The surface our binder covers, on the TusC homolog of Aliivibrio fischeri, has two characters. Helices present leucine, methionine and tyrosine among polar and charged neighbours, while the adjoining loops and strands are rich in aspartate and glutamate. The binder is an antibody Fv.

Target sequence: MNRLGFVFQSAPHSTSKGREGLDAILAASAYSEDIQIFFIGDGVLQLLKNQEPEKILSRDYISGFKMLELYDLEEIFVCQNAMGNRGIKEEYLLIDVDSISNKDINEKLSQCDQIMVF

Starting design: VH: QVELVQSGAEVKKPGESLKISCKGSGYTFTKRSIGWVRQAPGKGLEWMGEIRIKKGTIEYSPSFQGQVTISADKSISTAYLQWSSLKASDTAMYYCARSLRRGRVYGYWGQGTLVTVSS VL: DIALTQPASVSGSPGQSITISCTGTSSDILDSALLSWYQQHPGKAPKLMIYEYSKRASGVSNRFSGSKSGNTASLTISGLQAEDEADYYCSSVSFDDKPTVFGGGTKLTVL

Computed backbone of the complex, before any changes:
């Protein structure tokens, strides 16, 4: 078993880390059947729906994280506290996620063979 | 070895119900999506929809929304395509297909189920 | 809304190269989608040949190649052989929530 954990903790507007993390996940999906993806802290902001579609490139309606569902990556977790502290409900998000506790996140991360943070 | 085995051919009358099946084996059933594709006699392929097995999320083609029901039973690794009231225009070959890891790219296909609807 | 246009038929002689086109009905539809090619012999299920425009599926001969230019994807078969005679379908998967579609299909005849 080779379980890979990908952790997003950075806000979207000040870094390219979200894009870099997404690219890493998609590349890894060719080599691992067991990928878990976590959004913690400000990372949960990367999943918010875009409310101004004209600011997205006119030729590409998919926000990058929608590709996770396209690649059948369904083990996607967000921190309950991060969501609650920012007033974010799951219905505001681009994709379906599991909102879980810090304890559950730590437990799942401890079961990963490798963890990459963005 | 990944395999998708579909239920046998069906001969039905208009107005009858039907549920056809697609059993997956050789992989973890919940880790991939199953799509349904229709091919009317002598015609091309039409995407009907797909189910993401783990979460039960279903997407339908607009042409088939409200016309069929897609479902799955995880406990027996089986996806279903179902009509409540068949029409003669439902006569076709129906394929199930399993996605590769890369989107709705169907790398594995069932053998097809021929459905014939006639008076 | 989303449709993919293919020629109804193409033909070639053994050993030749042929190309099958797949064009989106909107001028920018392939900018926001991935595209695959399927081969279907009579009475058989489709077989995945190419995905993500140019990547060959496992076990597919390197005689099959795919490319994209603007709003047109192309499947090229070099060294044409009798067993290549089949129907060929392109299929798009949108990056947004739009449905997957198939092209109308192209019948390849090998003389």
């Amino acid at each position: 078993m080779n379980r890979l954990g990908f952790v997003f903790q950075s806000a979207p507007h000040s870094t390219s880390k979200g894009r870099e993390g997404l690219d890493a996940i998609l590349a890894a999906s060719a080599y691992s059947e067991d990928i878990q993806i976590f959004f913690i802290g400000d990372g949960v902001l990367q999943l918010l729906k875009n409310q101004e579609p004209e600011k997205i490139l006119s030729r590409d309606y998919i926000s990058g994280f929608k590709m996770l569902e396209l690649y059948d990556l369904e083990e996607i977790f967000v921190c309950q506290n991060a969501m609650g502290n920012r007033g974010i409900k799951e219905e505001y998000l681009l994709i379906d996620v599991d909102s879980i506790s810090n304890k559950d996140i730590n437990e799942k991360l401890s079961q990963c063979d490798q963890i990459m943070v963005f | 070895q990944v395999e998708l085995v579909q239920s046998g051919a069906e001969v039905k009358k208009p107005g009858e119900s039907l549920k056809i099946s697609c059993k997956g084996s050789g992989y973890t059933f919940t880790k991939r999506s199953i799509g349904w594709v229709r091919q009317a006699p002598g015609k091309g392929l039409e995407w009907m929809g797909e189910i993401r097995i783990k979460k039960g999320t279903i997407e339908y083609s607009p042409s088939f929304q409200g016309q069929v029901t897609i479902s799955a039973d995880k406990s027996i690794s089986t996806a279903y395509l179902q009509w409540s009231s068949l029409k003669a225009s439902d006569t076709a070959m129906y394929y199930c297909a399993r996605s590769l890891r890369r989107g709705r790219v169907y790398g594995y296909w069932g053998q097809g189920t021929l459905v014939t609807v006639s008076s | 809304d989303i449709a993919l246009t293919q020629p109804a038929s193409v033909s070639g002689s053994p050993g030749q190269s042929i190309t099958i086109s797949c064009t989106g009905t909107s001028s920018d539809i392939l900018d926001s989608a991935l595209l695959s090619w399927y081969q279907q012999h009579p009475g058989k299920a489709p077989k995945l040949m190419i995905y993500e425009y140019s990547k060959r599926a496992s076990g597919v001969s390197n005689r099959f190649s795919g490319s994209k230019s603007g709003n047109t994807a192309s499947l090229t078969i070099s060294g044409l052989q009798a067993e290549d005679e089949a129907d060929y379908y392109c299929s798009s998967v949108s990056f947004d929530d739009k449905p997957t579609v198939f092209g109308g299909g192209t019948k390849l005849t090998v003389l």

Binder residues are marked heavy or light, all others belong to the target, and numbering is sequential along each chain. Nothing here is measured: structures and outcomes alike are computational predictions. The starting design cannot be reliably placed on the target, and each round modifies the best design so far.

Does changing heavy Arg32 to Lys cost affinity? No, the prediction is equally poor. One positive side chain replaces another, and neither design has a dependable bound structure to interpret. We keep the starting design.

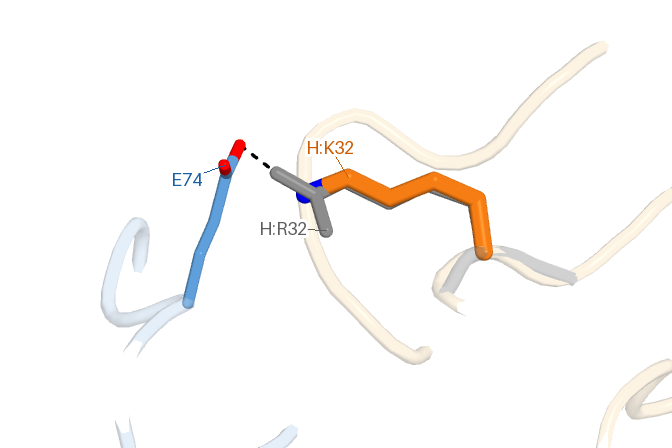
Heavy Arg32 to Lys near target Glu74, with the old side chain gray, the new one orange and target residues blue. Here and below, any dashes link polar atoms that lie close in one sampled model; only those that persist from model to model count as bonds in the text.

Suppose we change heavy Arg101 to Tyr. Is that an upgrade? No, a predicted wash. Trading charge for an aromatic ring in CDR-H3 leaves the placement just as uncertain.

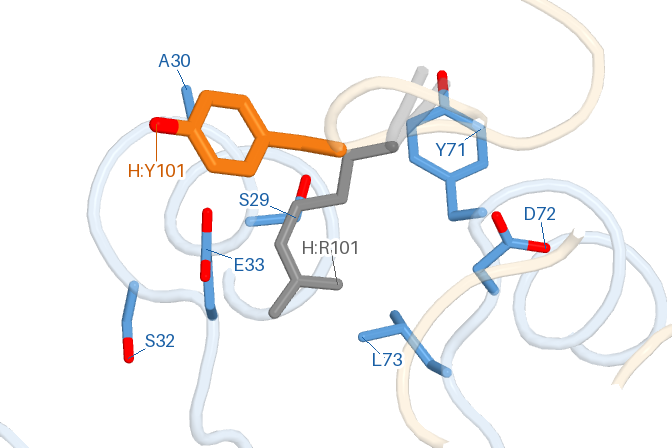
Heavy Arg101 to Tyr, with target Ser29, Glu33 and Tyr71.

If we can afford only improvements, does light Phe95 to Val qualify? It does; predicted binding rises. A credible complex appears, with this CDR-L3 valine against Ser63, Met67 and Leu70. Perhaps the helical patch accommodates a compact hydrophobic group more readily than a ring. We carry valine forward.

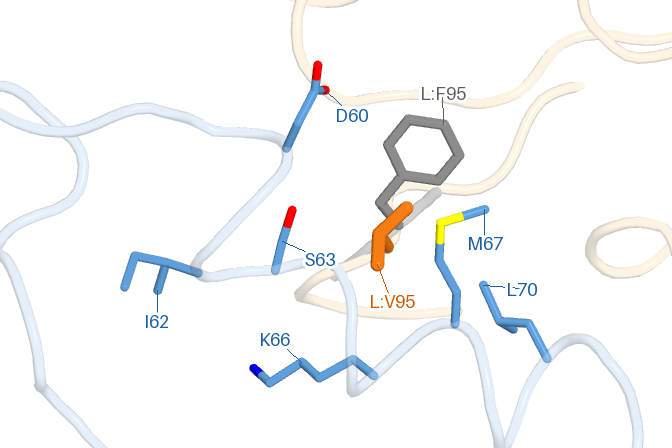
Light Phe95 to Val, with target Ser63, Met67 and Leu70.

Are heavy Arg101 to Lys, light Ser32 to Asp and light Asp96 to Glu together predicted to improve on that? No, they come out roughly equal. The lysine trades hydrogen bonds to the backbone of Ser32 and Glu33 for a salt bridge with Glu33, while heavy Arg32 loses its own bridge there. The glutamate pairs with Lys66, and the aspartate only grazes the target. Gains and losses may cancel; we keep none of these replacements.

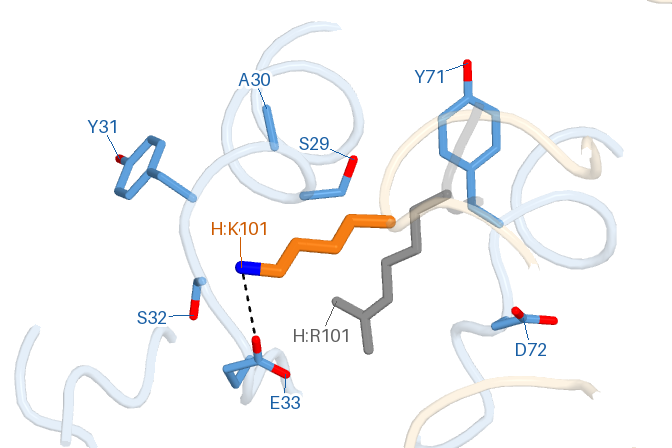
Heavy Arg101 to Lys, with target Ser29, Ala30 and Glu33.

Do we lose affinity with heavy Lys55 to Arg plus heavy Arg101 to Gly? No, predicted affinity rises greatly. In CDR-H2, the lysine merely rests against Glu74; arginine hydrogen-bonds to that residue's backbone, lies against Asp96 and Val97, and pairs with Asp98. Its broad, positive tip suits such oxygen-rich surroundings. Glycine gives up the contacts around Ser29 and Glu33, possibly letting CDR-H3 settle better. We cannot divide the credit, and both go forward.

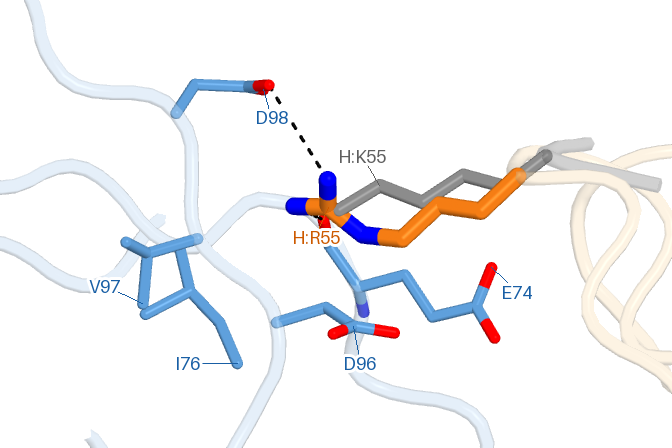
Heavy Lys55 to Arg, with target Glu74, Asp96, Val97 and Asp98.

Would heavy Arg55 to Trp with heavy Gly101 to Trp be an upgrade? No, a severe predicted downgrade, leaving no trustworthy complex. The charge that pairs with Asp98 is gone, and a large ring replaces glycine beside Tyr71 and Asp72. Either could be responsible.

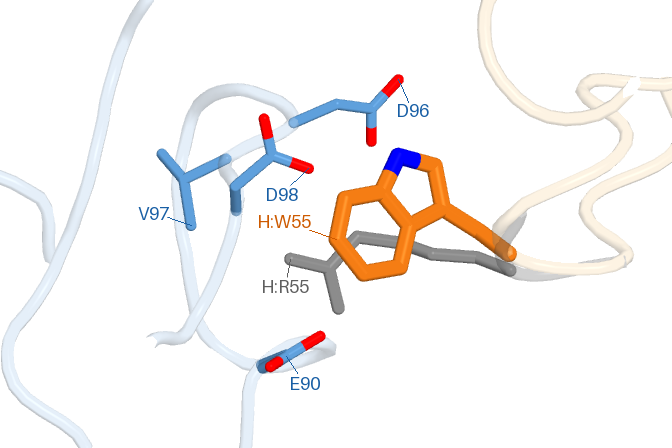
Heavy Arg55 to Trp, with target Asp96, Val97 and Asp98.

Does light Asp97 to Tyr earn a place in our budget? It doesn't; predicted binding is flat. A salt bridge to Lys66 gives way to packing against Ile62, Met67 and Leu70, while light Val95 loses touch with Met67. This looks like an even exchange, and aspartate stays.

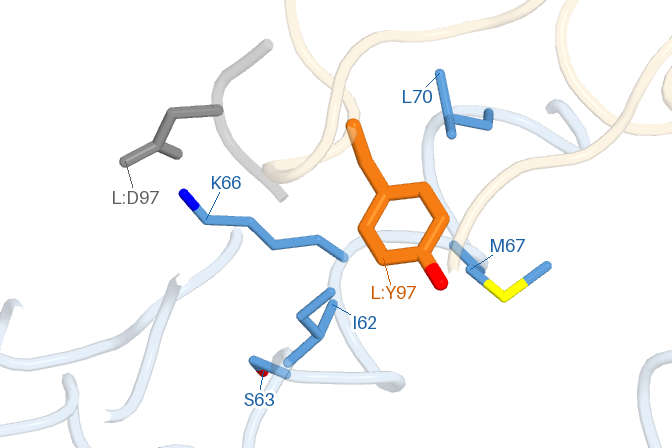
Light Asp97 to Tyr, with target Ile62, Lys66, Met67 and Leu70.

Would you expect heavy Gly101 to Lys to beat the best design so far? No, the prediction takes a large step backward. Glycine only brushes Tyr71 and Asp72, yet with lysine the binder has no reliable placement. Earlier designs dock with arginine or lysine here, so any need for glycine's smallness or flexibility probably depends on the surrounding residues.

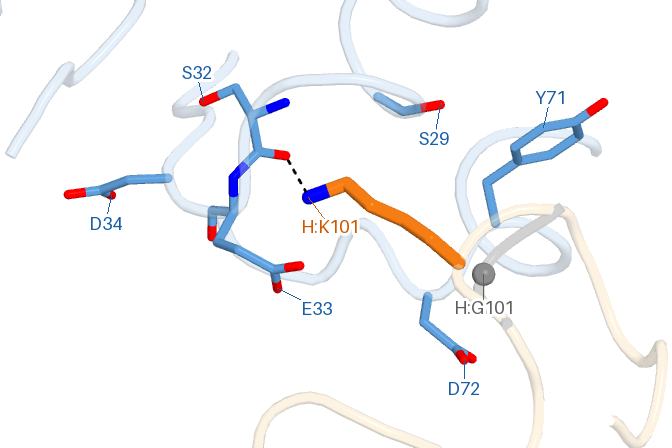
Heavy Gly101 to Lys, with target Glu33, Tyr71 and Asp72.

Does heavy Arg32 to Lys with heavy Arg55 to Lys lose affinity? Yes, predicted affinity falls. Heavy Lys32 lacks the bridge to Glu33 and the contact with Asp72. Heavy Lys55 still pairs with Asp98 but lets go of Glu74, Asp96 and Val97. Charge is unchanged, suggesting that arginine's shape and hydrogen bonding matter at one or both positions.

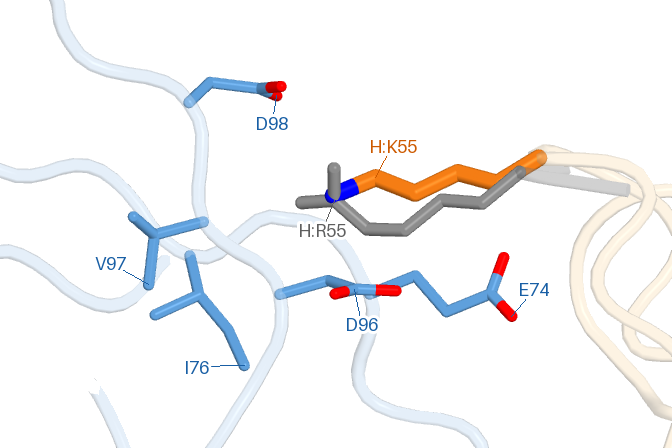
Heavy Arg55 to Lys, with target Glu74, Val97 and Asp98.

Suppose we try heavy Arg32 to His alone. An upgrade? No, more of a wash in the prediction. Histidine gives up the Glu33 bridge and hydrogen-bonds to Asp72, while CDR-H2 gains bridges to Glu74 and Glu75. Arginine stays, though it seems dispensable here, which hints that the previous round's loss owes more to heavy position 55.

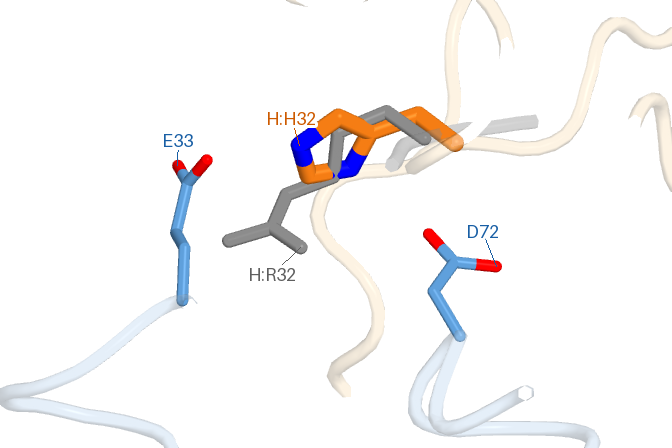
Heavy Arg32 to His, with target Glu33 and Asp72.

Is heavy Lys54 to Arg with light Asp96 to Glu worth paying for? It is; predicted binding goes up slightly. Arginine preserves the contacts with Glu74 and Asp98 and also leans on Glu75. The longer glutamate just reaches Ser63, where aspartate has no lasting contact. Extra reach may help on either side, and we keep both.

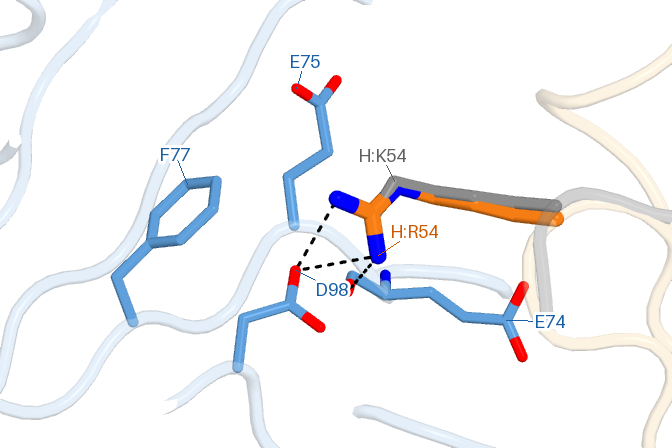
Heavy Lys54 to Arg, with target Glu74, Glu75 and Asp98.

Are heavy Arg55 to Leu, heavy Gly103 to Tyr and light Glu96 to Trp a predicted improvement? No, a long step backward. Leucine cannot supply arginine's hydrogen bonds or its bridge to Asp98. Tyrosine adds packing against Leu70 and tryptophan meets Glu54, but the binder shifts. Losing the arginine is a plausible cause, although this round does not isolate it.

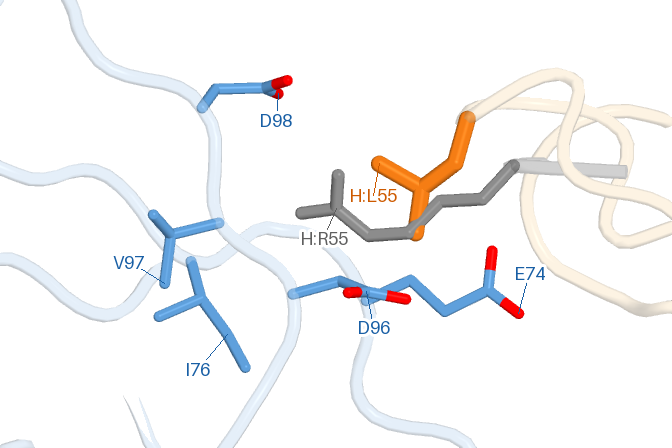
Heavy Arg55 to Leu, with target Glu74, Asp96 and Asp98.

Does light Asp31 to Asn sacrifice affinity? No, predicted affinity is about preserved. This CDR-L1 residue loses its charge and exchanges a glancing contact with Arg59 for packing against Tyr61. Neither seems decisive, and aspartate stays.

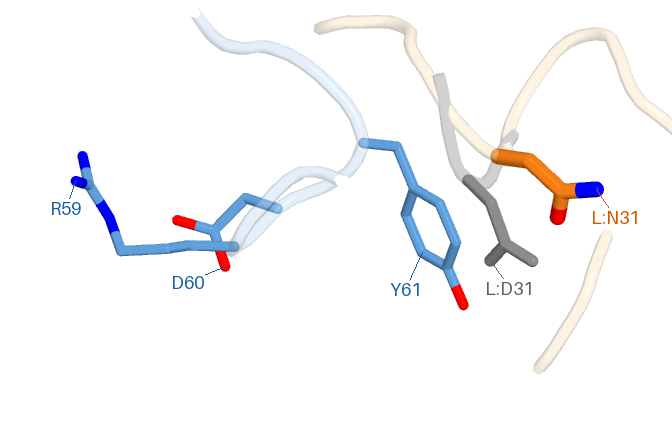
Light Asp31 to Asn, with target Arg59, Asp60 and Tyr61.

Imagine changing heavy Arg102 to Ile. Is that an upgrade? No, a predicted downgrade. Both side chains lie against Tyr71, but only arginine hydrogen-bonds to Ser29 and the Leu26 backbone. Neighbouring heavy Gly103 also loses its backbone bond to Leu70, so the branched side chain may disturb the loop.

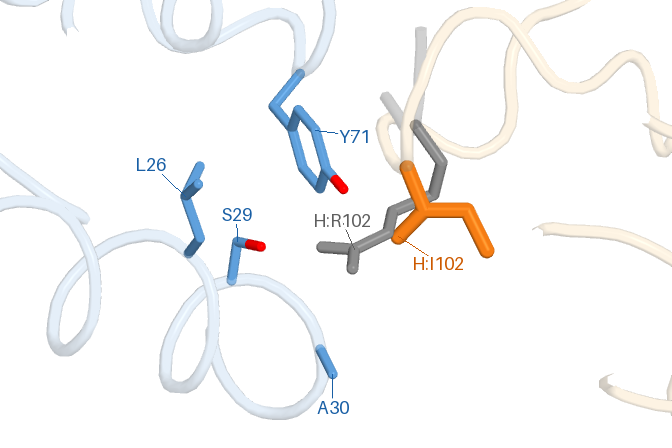
Heavy Arg102 to Ile, with target Leu26, Ser29 and Tyr71.

Does heavy Thr30 to Tyr with heavy Arg102 to Val qualify as an improvement? It doesn't; predicted binding drops. Threonine skims Glu74, whereas tyrosine finds no steady partner. Valine touches Ala30 and Tyr71, but arginine's hydrogen bonds and the bond from heavy Gly103 to Leu70 vanish again. The resemblance to isoleucine points toward valine as the cause.

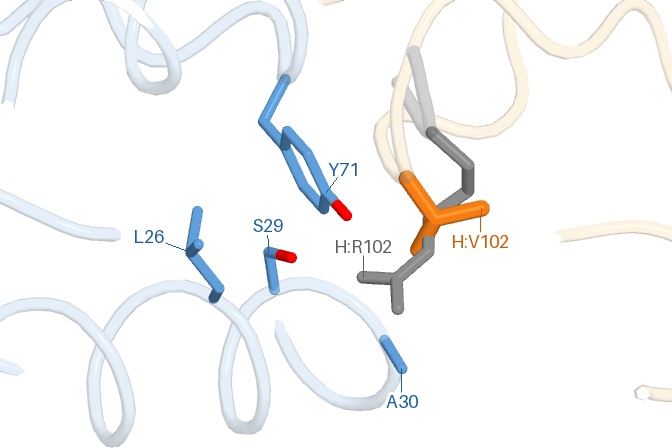
Heavy Arg102 to Val, with target Ser29, Ala30 and Tyr71.

Would heavy Thr57 to Lys, heavy Arg104 to Gly and light Ala33 to Gly improve on the best design so far? Yes, a slight predicted improvement. Threonine scarcely reaches Asp96, while lysine forms salt bridges with it and Glu69. Heavy Gly104 bonds backbone to backbone with Leu70, which the arginine only brushes. Light position 33 has no lasting contact either way. All go forward, with individual contributions unresolved.

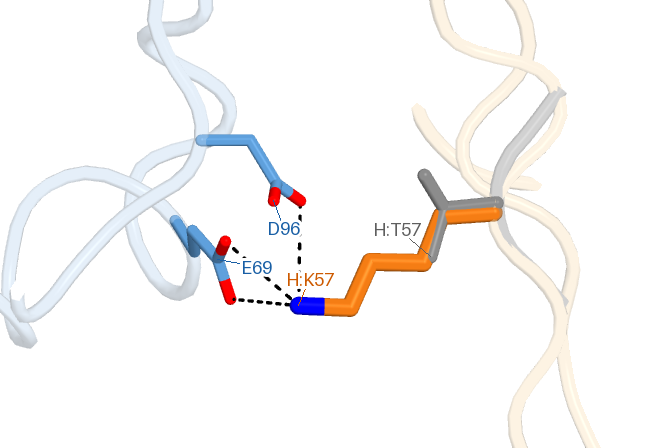
Heavy Thr57 to Lys, with target Glu69 and Asp96.

Is affinity lost with heavy Ile53 to Pro? No, predicted affinity edges up. Neither residue steadily touches the target, though heavy Lys57 now nestles against Glu69. Proline may stiffen CDR-H2 in a useful shape, but direct contacts do not explain the gain. We keep it.

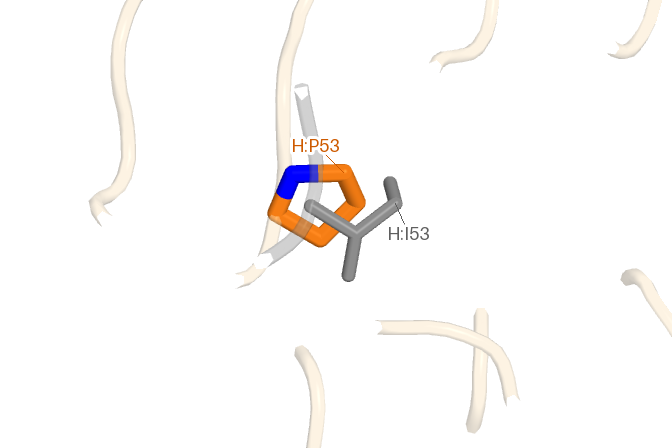
Heavy Ile53 to Pro, with no target residue close enough to draw.

Suppose we change heavy Ser33 to Thr. Do we get an upgrade? No, the prediction is about even. A faint contact with Asp72 becomes a hydrogen bond, but heavy Lys31, heavy Arg32 and heavy Arg52 lose bridges to Glu75, Asp72 and Glu74, respectively, perhaps offsetting it. Serine stays.

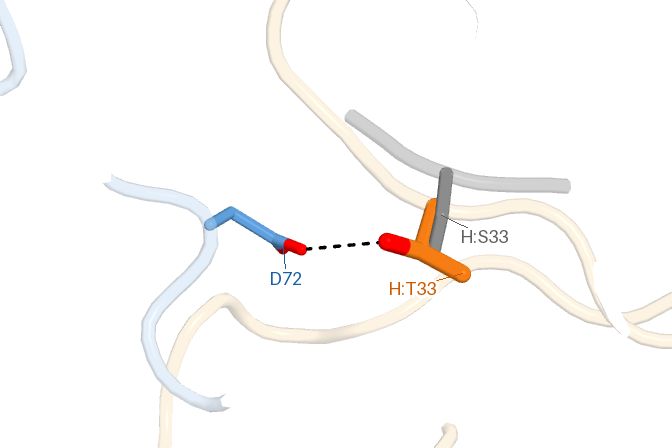
Heavy Ser33 to Thr, with target Asp72.

The overall best is the design from the proline round, predicted to bind far better than the start, with a confidently modelled interface. Its heavy chain acquires Pro53, Arg54, Arg55, Lys57, Gly101 and Gly104, and its light chain Gly33, Val95 and Glu96.

Final design: VH: QVELVQSGAEVKKPGESLKISCKGSGYTFTKRSIGWVRQAPGKGLEWMGEIRPRRGKIEYSPSFQGQVTISADKSISTAYLQWSSLKASDTAMYYCARSLGRGGVYGYWGQGTLVTVSS VL: DIALTQPASVSGSPGQSITISCTGTSSDILDSGLLSWYQQHPGKAPKLMIYEYSKRASGVSNRFSGSKSGNTASLTISGLQAEDEADYYCSSVSVEDKPTVFGGGTKLTVL

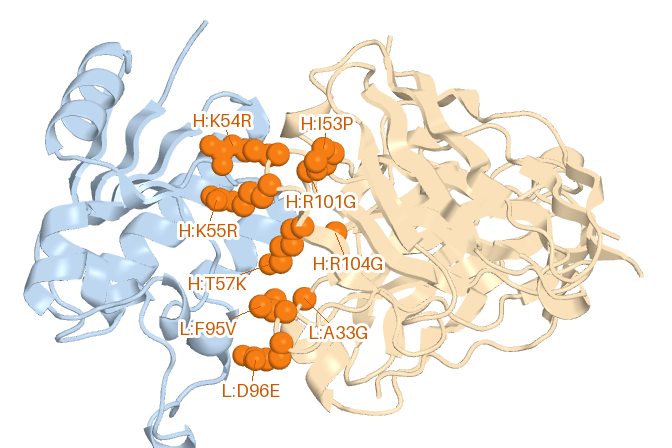
The whole final complex, with the target pale blue, the binder pale orange and side chains that differ from the start as orange spheres.

So what does this target want? Over Glu69, Asp72, Glu74, Glu75, Asp96 and Asp98, the predictions favor long, positive side chains: arginine at heavy 52, 54 and 55, bonding to backbone as well as acids, and lysine at heavy 57. Against Met67 and Leu70 they favor a compact hydrophobic residue, valine at light 95. In CDR-H3 they favor heavy Arg102 reaching Ser29, flanked by glycines whose backbones bond to Asp72 and Leu70.

They argue against hydrophobic replacements at heavy 55 or 102, and against bulk at light 95 or heavy 101, though some of that evidence comes from combined replacements. And a new contact alone promises little: several rounds gain one, lose another nearby, and leave predicted binding where it is.